# A nanobody against a Rhodococcus DUF6802 domain-containing protein

The target, a DUF6802 domain-containing protein from Rhodococcus: MATMDSPLLPELDPESFGHGSGPVALTDLTHDIDGDGVLDTQTFVVGDSTVVASDMDGDGDADHLTMFDSSGGFESWEFQRHDDGTETWTRTDEGNLSGL

The starting nanobody: QVQLVESGGGSVQAGGSLRLSCAASGSISSILRMAWFRQAPGKGREGVAVIFSTGLSYDAVKGRFTISQDNAKNTLYLQMNSLKPEDTAMYYCAAEHNFYNVRSLLRPEGYAYWGQGTQVTVSS

Predicted starting complex, target first:
Amino acid sequence: MATMDSPLLPELDPESFGHGSGPVALTDLTHDIDGDGVLDTQTFVVGDSTVVASDMDGDGDADHLTMFDSSGGFESWEFQRHDDGTETWTRTDEGNLSGL
Amino acid sequence: QVQLVESGGGSVQAGGSLRLSCAASGSISSILRMAWFRQAPGKGREGVAVIFSTGLSYDAVKGRFTISQDNAKNTLYLQMNSLKPEDTAMYYCAAEHNFYNVRSLLRPEGYAYWGQGTQVTVSS
Repeated sequence: MATMDSPLLPELDPESFGHGSGPVALTDLTHDIDGDGVLDTQTFVVGDSTVVASDMDGDGDADHLTMFDSSGGFESWEFQRHDDGTETWTRTDEGNLSGL
Repeated sequence: QVQLVESGGGSVQAGGSLRLSCAASGSISSILRMAWFRQAPGKGREGVAVIFSTGLSYDAVKGRFTISQDNAKNTLYLQMNSLKPEDTAMYYCAAEHNFYNVRSLLRPEGYAYWGQGTQVTVSS
């Protein structure tokens, strides 16, 4: 019965996403952004946002993601697993496409 | 490989409208994003609009230009309204399979595939 939900979009709520959000499991990799012949990136829509998320170490969870909203706003985030078992997201970039 | 062919350019008076088209062919199923750029004489190419394969789009020309796509026809459009003489330029369609980073979305270095361009001339 797992097949009736597959392929699922990654679970992510752009309005509540932040430092304490959990891992984002990628479900359908479609792009190879580092050119090594292995698909690493999924692009998907959730709500009014487009998310570009990449699994660069191959563990099935996104290591990096960027969210874009319909107004041109964006945020980029990196995921870290710490030695004490905690998992955090760090925002590495933010802004609006109008200021670029 | 991706081939892009622009059309719809021409001369219009200020205040007029034009719709540019860009027909895409080749390996188009994995294109992540497409964009319109323009280049006025003596200037660099500047991004005017970008659209993701998801349908999310952004236009840089303060609500006067609208990028859109018709996936059934593999065609990208730029609707240009309220045209001004400052919009006079060669307009280029561009496509890219990869994201890279946010800064690449409106820079010509962020795009691997380009059309030959279509001239837009706006007279006062």

The site was a set of target strands presenting Thr43, Thr50, Val52 and Phe68, bordered by His31 and Ile33 on one side and Asp93, Leu97 and Leu100 on another. Numbering is sequential along each chain, with no antibody scheme, and edits always refer to the binder. All structures and outcomes here were computed, and none was tested experimentally.

## CDR2 and its neighbours

With Leu32Val/Tyr58Asn, predicted binding dropped. In the starting design, CDR1 Leu32 lay against target His31 and Thr43, while CDR2 Tyr58 covered target Gly72, Leu97 and Ser98 and hydrogen-bonded to the Ser98 backbone. The candidate could not be placed reliably, so neither shortening could be blamed individually.

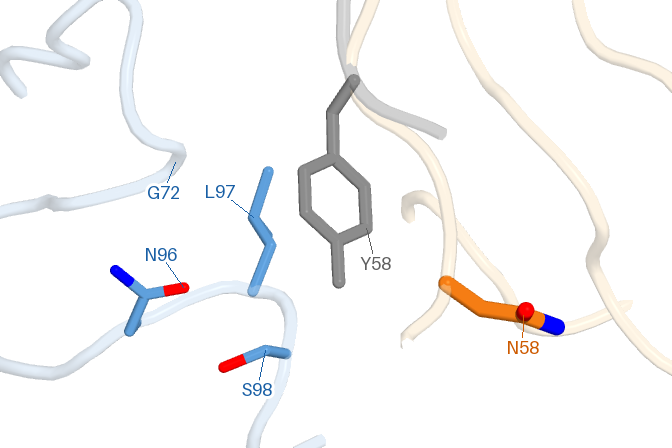
Tyr58Asn overlaid on the earlier pose near target Gly72, Leu97 and Ser98, with the old side chain gray, the new one orange and target residues blue. In every panel, a dashed line is a polar contact in that particular model; the description keeps to bonds found in a majority of the models.

Between the working design and Tyr58Val/Leu105Trp, the working design was the better predicted binder. Val58 still reached target Gly72 and Leu97 but lost Ser98 and the hydrogen bond. In CDR3, Trp105 met the same target Phe68 and Leu97 as leucine had, so its bulk found no new partner.

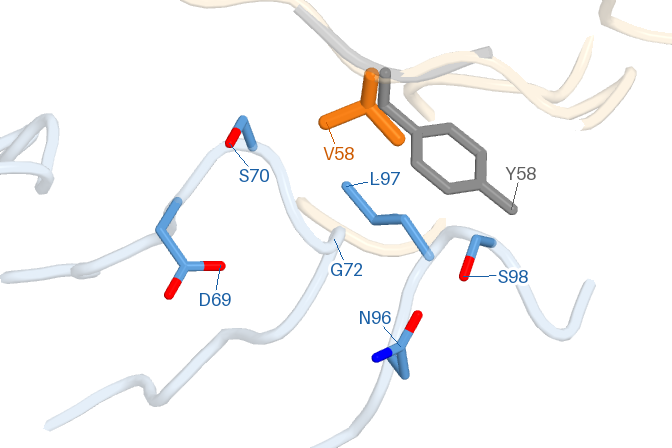
Tyr58Val beside target Gly72, Leu97 and Ser98.

For Leu56Gln/Ser57Tyr, the prediction was essentially no change in binding. In CDR2, Gln56 kept target Thr50 and traded Phe68 for Val45, while Tyr57 found no lasting partner where serine had grazed target Ser70. Binder Lys62 gained a hydrogen bond to the target Ser70 backbone and binder Thr54 lost its bond to target Thr50, so gains and losses may have cancelled.

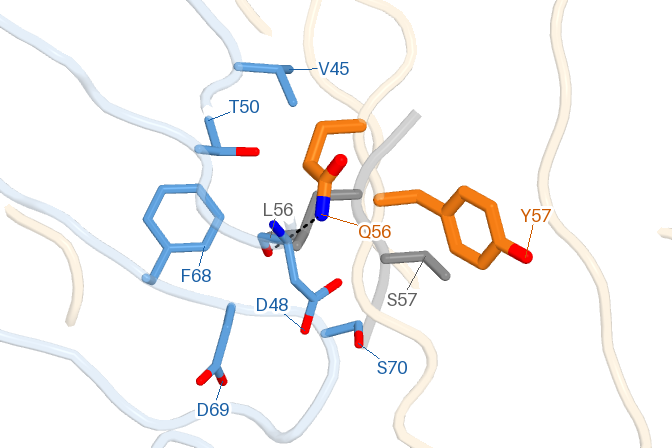
Leu56Gln/Ser57Tyr near target Val45, Thr50, Phe68 and Ser70.

Ser30Asp/Leu56Trp appeared to boost binding in the model. Trp56 kept leucine's contacts with target Thr50 and Phe68, extended to Leu97 and hydrogen-bonded to the Asp69 backbone. An indole offers both a broad surface and an NH donor, which plausibly suited this spot. CDR1 Asp30 only brushed target His31, losing serine's backbone hydrogen bond. The edits were not separated, and both entered the working design.

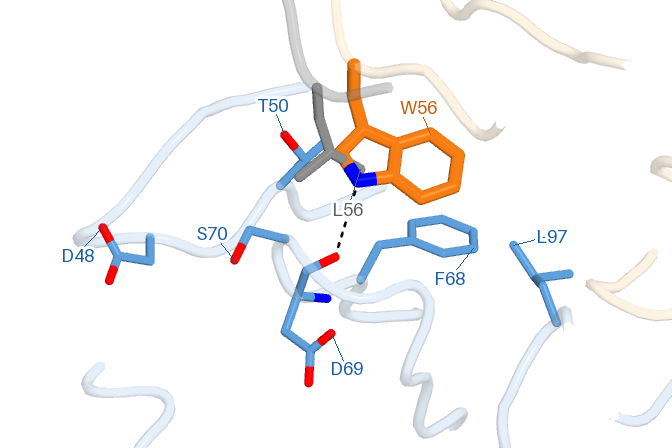
Leu56Trp among target Thr50, Phe68, Asp69 and Leu97.

Evaluated together, Phe52Leu/Leu105Val helped predicted binding. CDR2 Leu52 stayed on target Phe68 but gave up the Val52 contact that phenylalanine had by then made, and Val105 lay on target Leu97 in place of Phe68. Binder Ser53 gained a hydrogen bond to target Thr43, and binder Val102 and Arg103 reached target Thr66 and Phe74, respectively. Smaller side chains perhaps let the loops settle better. Both edits were kept.

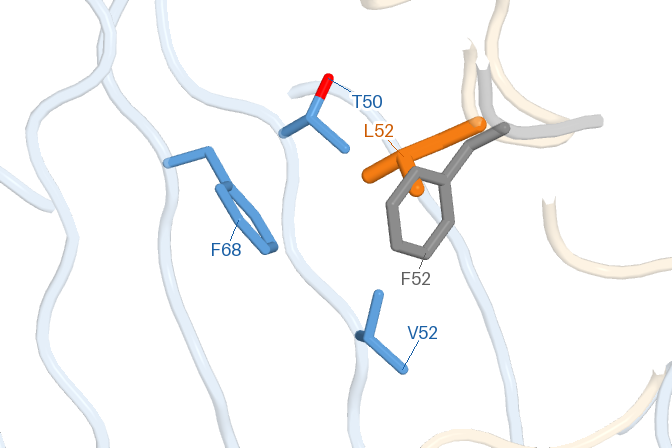
Phe52Leu beside target Thr50, Val52 and Phe68.

## Around target Thr43

The expected effect of Leu32Glu on affinity was strongly detrimental. Glutamate hydrogen-bonded to target Thr43, but leucine's packing against His31 and Thr43 disappeared, as did the bond from binder Ser53. The position seemed to need nonpolar cover, and a carboxylate may also have been unwelcome on such an acidic target.

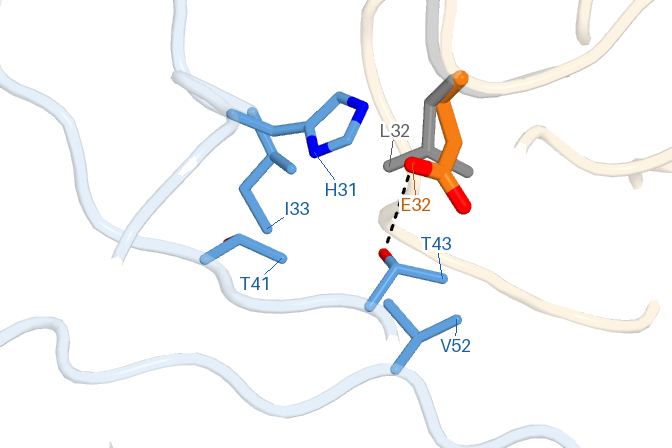
Leu32Glu near target His31, Ile33 and Thr43.

Given Thr54Lys/Tyr100Arg, computed binding fell. CDR2 Thr54 had nestled among target Thr43, Phe44, Val45 and Thr50, hydrogen-bonding to Thr50. Lysine retained only Thr43, which binder Leu32 and Ser53 now let go. CDR3 Arg100 held nothing steadily where tyrosine had skimmed target Ile33 and Asp34. The added positive charges thus found no acidic partners.

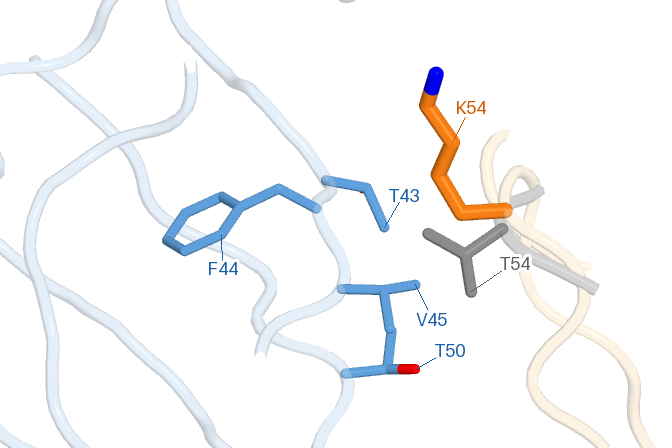
Thr54Lys beside target Thr43, Phe44, Val45 and Thr50.

Set against Thr54Arg/Trp56Tyr, the working design was predicted to bind better. Arg54, like lysine, touched only target Thr43 and came with the same losses at binder Leu32 and Ser53, suggesting that long side chains fitted poorly here. Tyr56 preserved tryptophan's packing on target Thr50 and Phe68 and its bond to Asp69, but missed Leu97.

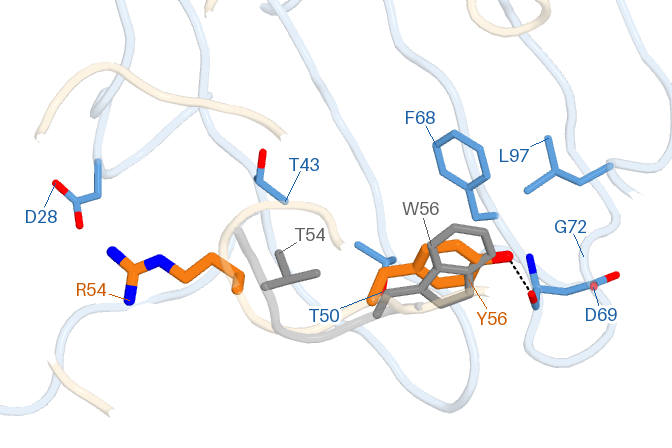
Thr54Arg/Trp56Tyr near target Thr43, Thr50, Phe68, Asp69 and Leu97.

## The edge at target Asp93 and Leu97

For Ser53Gly/Arg103Lys, the prediction was sharply reduced binding. Glycine removed the CDR2 hydroxyl and the bond to target Thr43. In CDR3, Lys103 kept the salt bridge to target Asp93 and the contact with Leu100, but lost arginine's packing on Phe74 and its hydrogen bond to the Glu94 backbone. Either edit could have dominated.

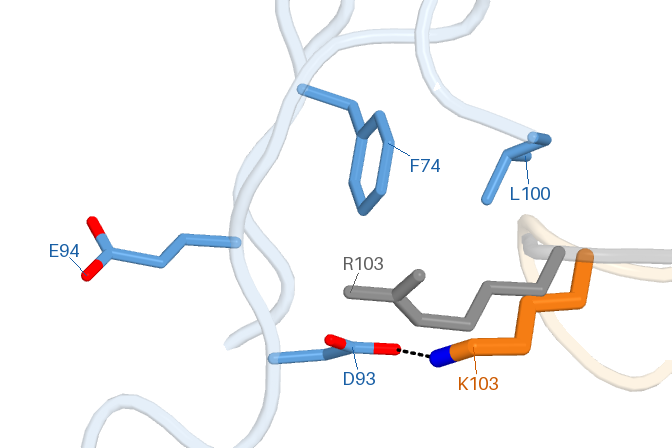
Arg103Lys among target Phe74, Asp93, Glu94 and Leu100.

Trp56Pro/Tyr58Ile appeared to compromise modelled binding severely. Pro56 touched only target Val45, abandoning all of tryptophan's partners. Ile58 lay on target Phe68 and Leu97 but no longer reached Gly72 or Ser98. Binder Thr54 also slipped off target Phe44 and Val45, so losing both rings, with proline constraining the backbone, probably disturbed the whole loop.

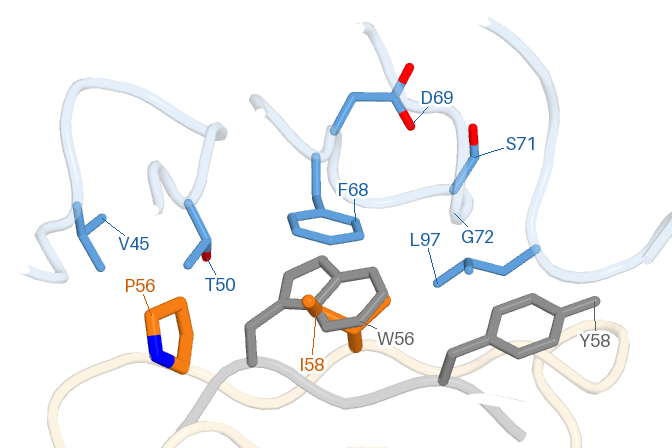
Trp56Pro/Tyr58Ile near target Val45, Phe68, Gly72 and Leu97.

## CDR3 from target Ile33 to Asp93

Evaluated alone, Asn98Ser helped predicted binding. Both asparagine and serine rested on target Ile33 and hydrogen-bonded to its backbone, so the contacts did not explain the gain. The shorter side chain may have made that bond with less strain. Ser98 joined the working design.

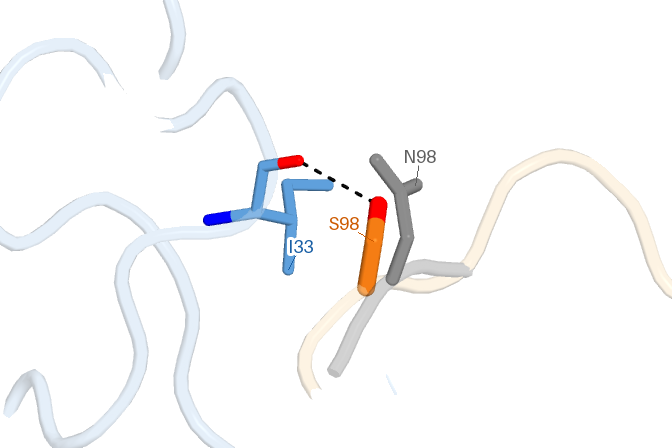
Asn98Ser beside target Ile33.

The expected effect of Leu32Ile/Arg103Lys on affinity was unfavourable. Ile32 kept leucine's partners, target His31 and Thr43. Lys103 held target Asp93 and Leu100 and touched Phe74, but again lacked the Glu94 backbone bond. Arginine's broader guanidinium group may have been what bridged both sites, though a cost from isoleucine's branching could not be excluded.

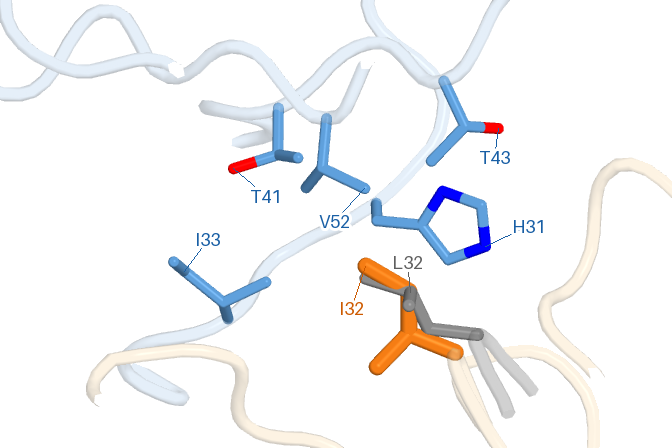
Leu32Ile near target His31, Ile33 and Thr43.

With Ser98Met/Arg103His, predicted binding declined. Met98 still touched target Ile33 but lost the backbone hydrogen bond. His103, shorter than arginine and usually neutral, stayed on target Leu100 but made a hydrogen bond to Asp93 in place of the salt bridge and missed Glu94. Polar anchoring therefore seemed weaker at both positions.

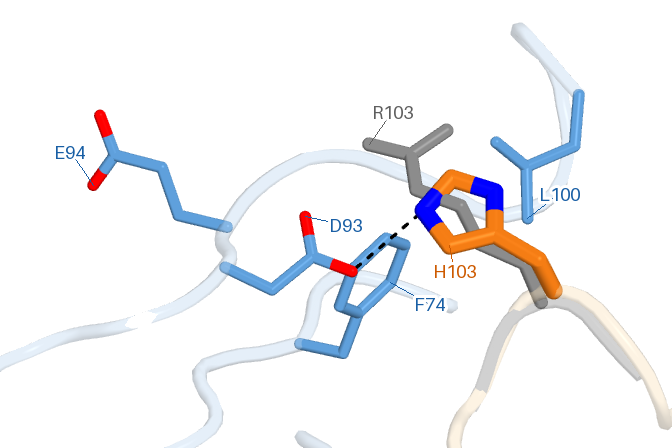
Arg103His among target Phe74, Asp93, Glu94 and Leu100.

Of Ser98Gly/Phe99Tyr and the working design, the latter was the better computed binder. Gly98 only grazed target Ile33, without serine's hydrogen bond. Tyr99 kept phenylalanine's seat on target Val52, Thr66 and Phe68 and added a bond to Thr66. That gain may have been outweighed by the loss at position 98, or by the cost of burying a hydroxyl.

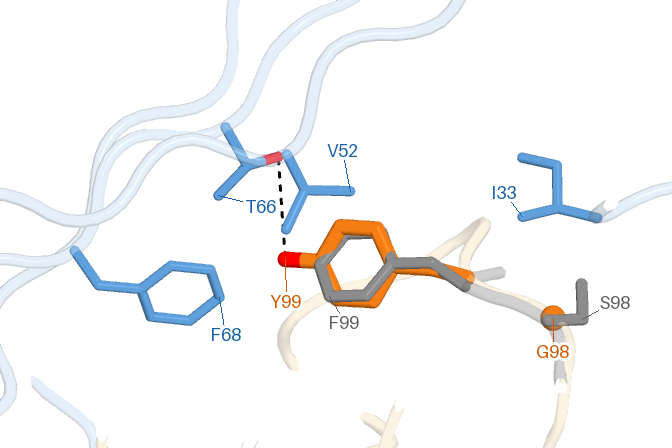
Ser98Gly/Phe99Tyr near target Ile33, Val52, Thr66 and Phe68.

## Target Gly72 and the central strands

For Tyr58Ala/Ser98Asn, the prediction was much weaker binding. Ala58 kept none of tyrosine's contacts, and the restored Asn98 now merely brushed target Asp32, Ile33 and Asp34. Binder Leu32 and Ser53 also lost target Thr43, suggesting that the interface had loosened well beyond the edited positions.

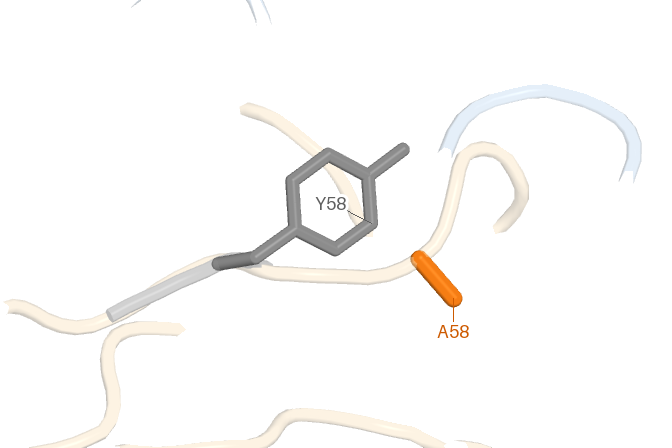
Tyr58Ala with the old binder overlaid on the new pose and no target residue near enough to draw.

Ile31Ala/Tyr58Asn appeared to weaken modelled binding greatly. CDR1 Ile31 had only skimmed target His31, so alanine gave up little direct contact. Asn58, though polar, held none of tyrosine's partners, and binder Thr54 lost target Phe44 and Val45. The missing ring was the likelier cause, although this pair could not establish that.

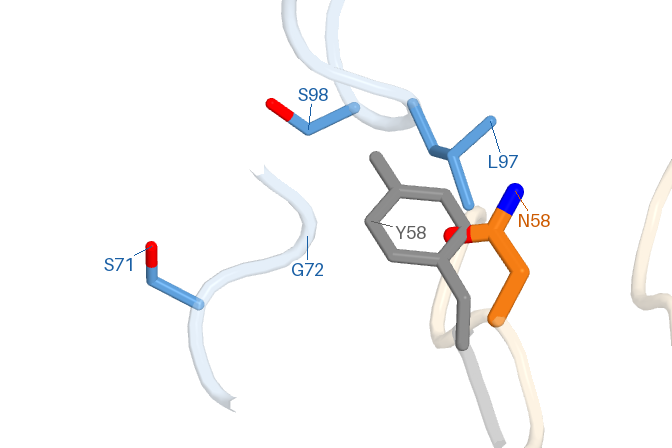
Tyr58Asn near target Gly72, Leu97 and Ser98.

On evaluation, Thr54Tyr/Val102Lys hurt predicted binding badly. No trustworthy pose emerged, so any explanation was tentative. Tyrosine may have overfilled the niche beside target Thr43 and Thr50, while lysine put a charge where CDR3 Val102 had covered the largely nonpolar patch of target Thr66, Phe68 and Phe74.

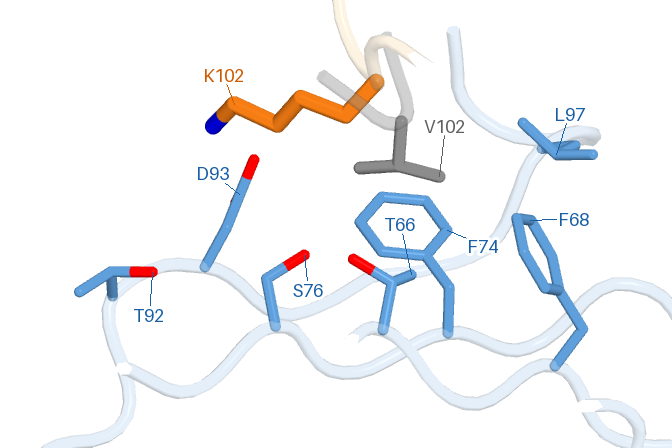
Val102Lys overlaid on the earlier pose near target Thr66, Phe68 and Phe74.

The expected effect of Thr54Ser/Arg103Lys on affinity was detrimental. Ser54 kept the hydrogen bond to target Thr50 and still touched Thr43 and Phe44, but without threonine's methyl it lost packing on Val45 and Thr50. Lys103 once more retained target Asp93 and Leu100 without the Glu94 bond. Either conservative edit could have contributed.

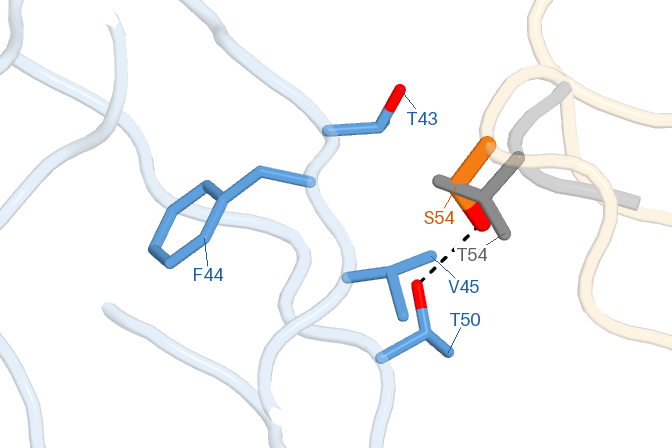
Thr54Ser among target Thr43, Phe44, Val45 and Thr50.

Given Tyr58Leu alone, predicted binding dropped steeply. Leucine still touched target Leu97 and Ser98 but lost Gly72 and the Ser98 backbone bond, and binder Arg103 came off target Leu100. This isolated the value of the tyrosine: nonpolar bulk apparently could not replace a flat ring tipped with a hydroxyl.

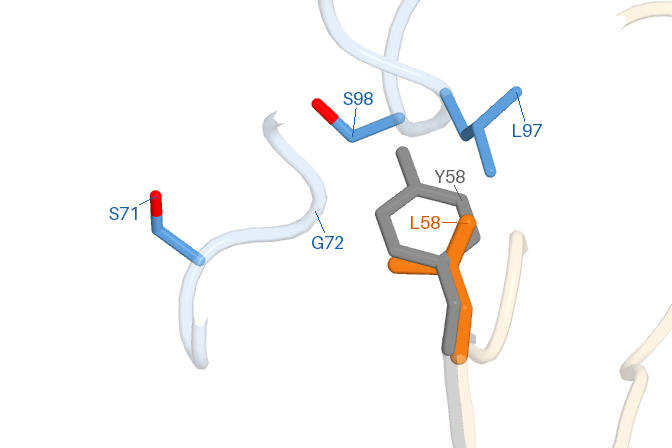
Tyr58Leu beside target Gly72, Leu97 and Ser98.

## The assembled interface

The best design carried Ser30Asp/Phe52Leu/Leu56Trp/Asn98Ser/Leu105Val. It had a confidently modelled interface and was predicted to bind far better than the start.

Its sequence: QVQLVESGGGSVQAGGSLRLSCAASGSISDILRMAWFRQAPGKGREGVAVILSTGWSYDAVKGRFTISQDNAKNTLYLQMNSLKPEDTAMYYCAAEHSFYNVRSVLRPEGYAYWGQGTQVTVSS

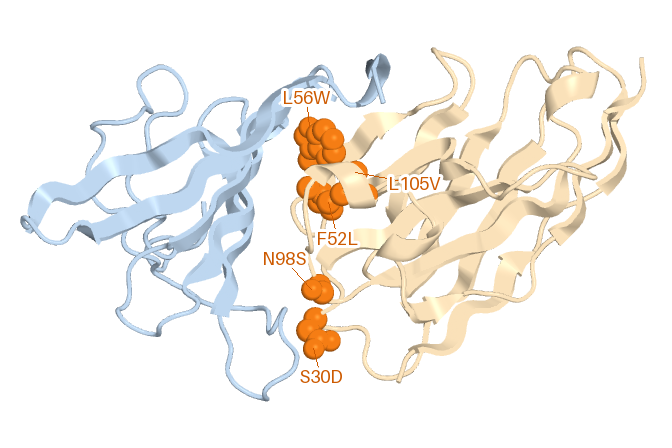
The whole final complex, with the target pale blue, the binder pale orange and side chains that differ from the start as orange spheres.

The predictions favoured nonpolar cover centred on target Phe68, supplied by binder Leu52, Trp56, Phe99 and Val102, with Val105 nearby on target Leu97. Around it, they favoured side chains that packed while also bonding to the target's backbone: Trp56 to target Asp69, Tyr58 to target Ser98, a small serine at binder position 98 to target Ile33, and Arg103 to target Glu94 alongside its Asp93 salt bridge. Near target Thr43, they favoured leucine at 32, a hydroxyl at 53 and a compact threonine at 54.

The clearest things to avoid, each seen in isolation, were glutamate at binder position 32 and leucine in place of Tyr58. Paired edits also argued, less directly, against other replacements at 58, long or bulky residues at 54, proline at 56, charge at 102, and lysine or histidine at 103.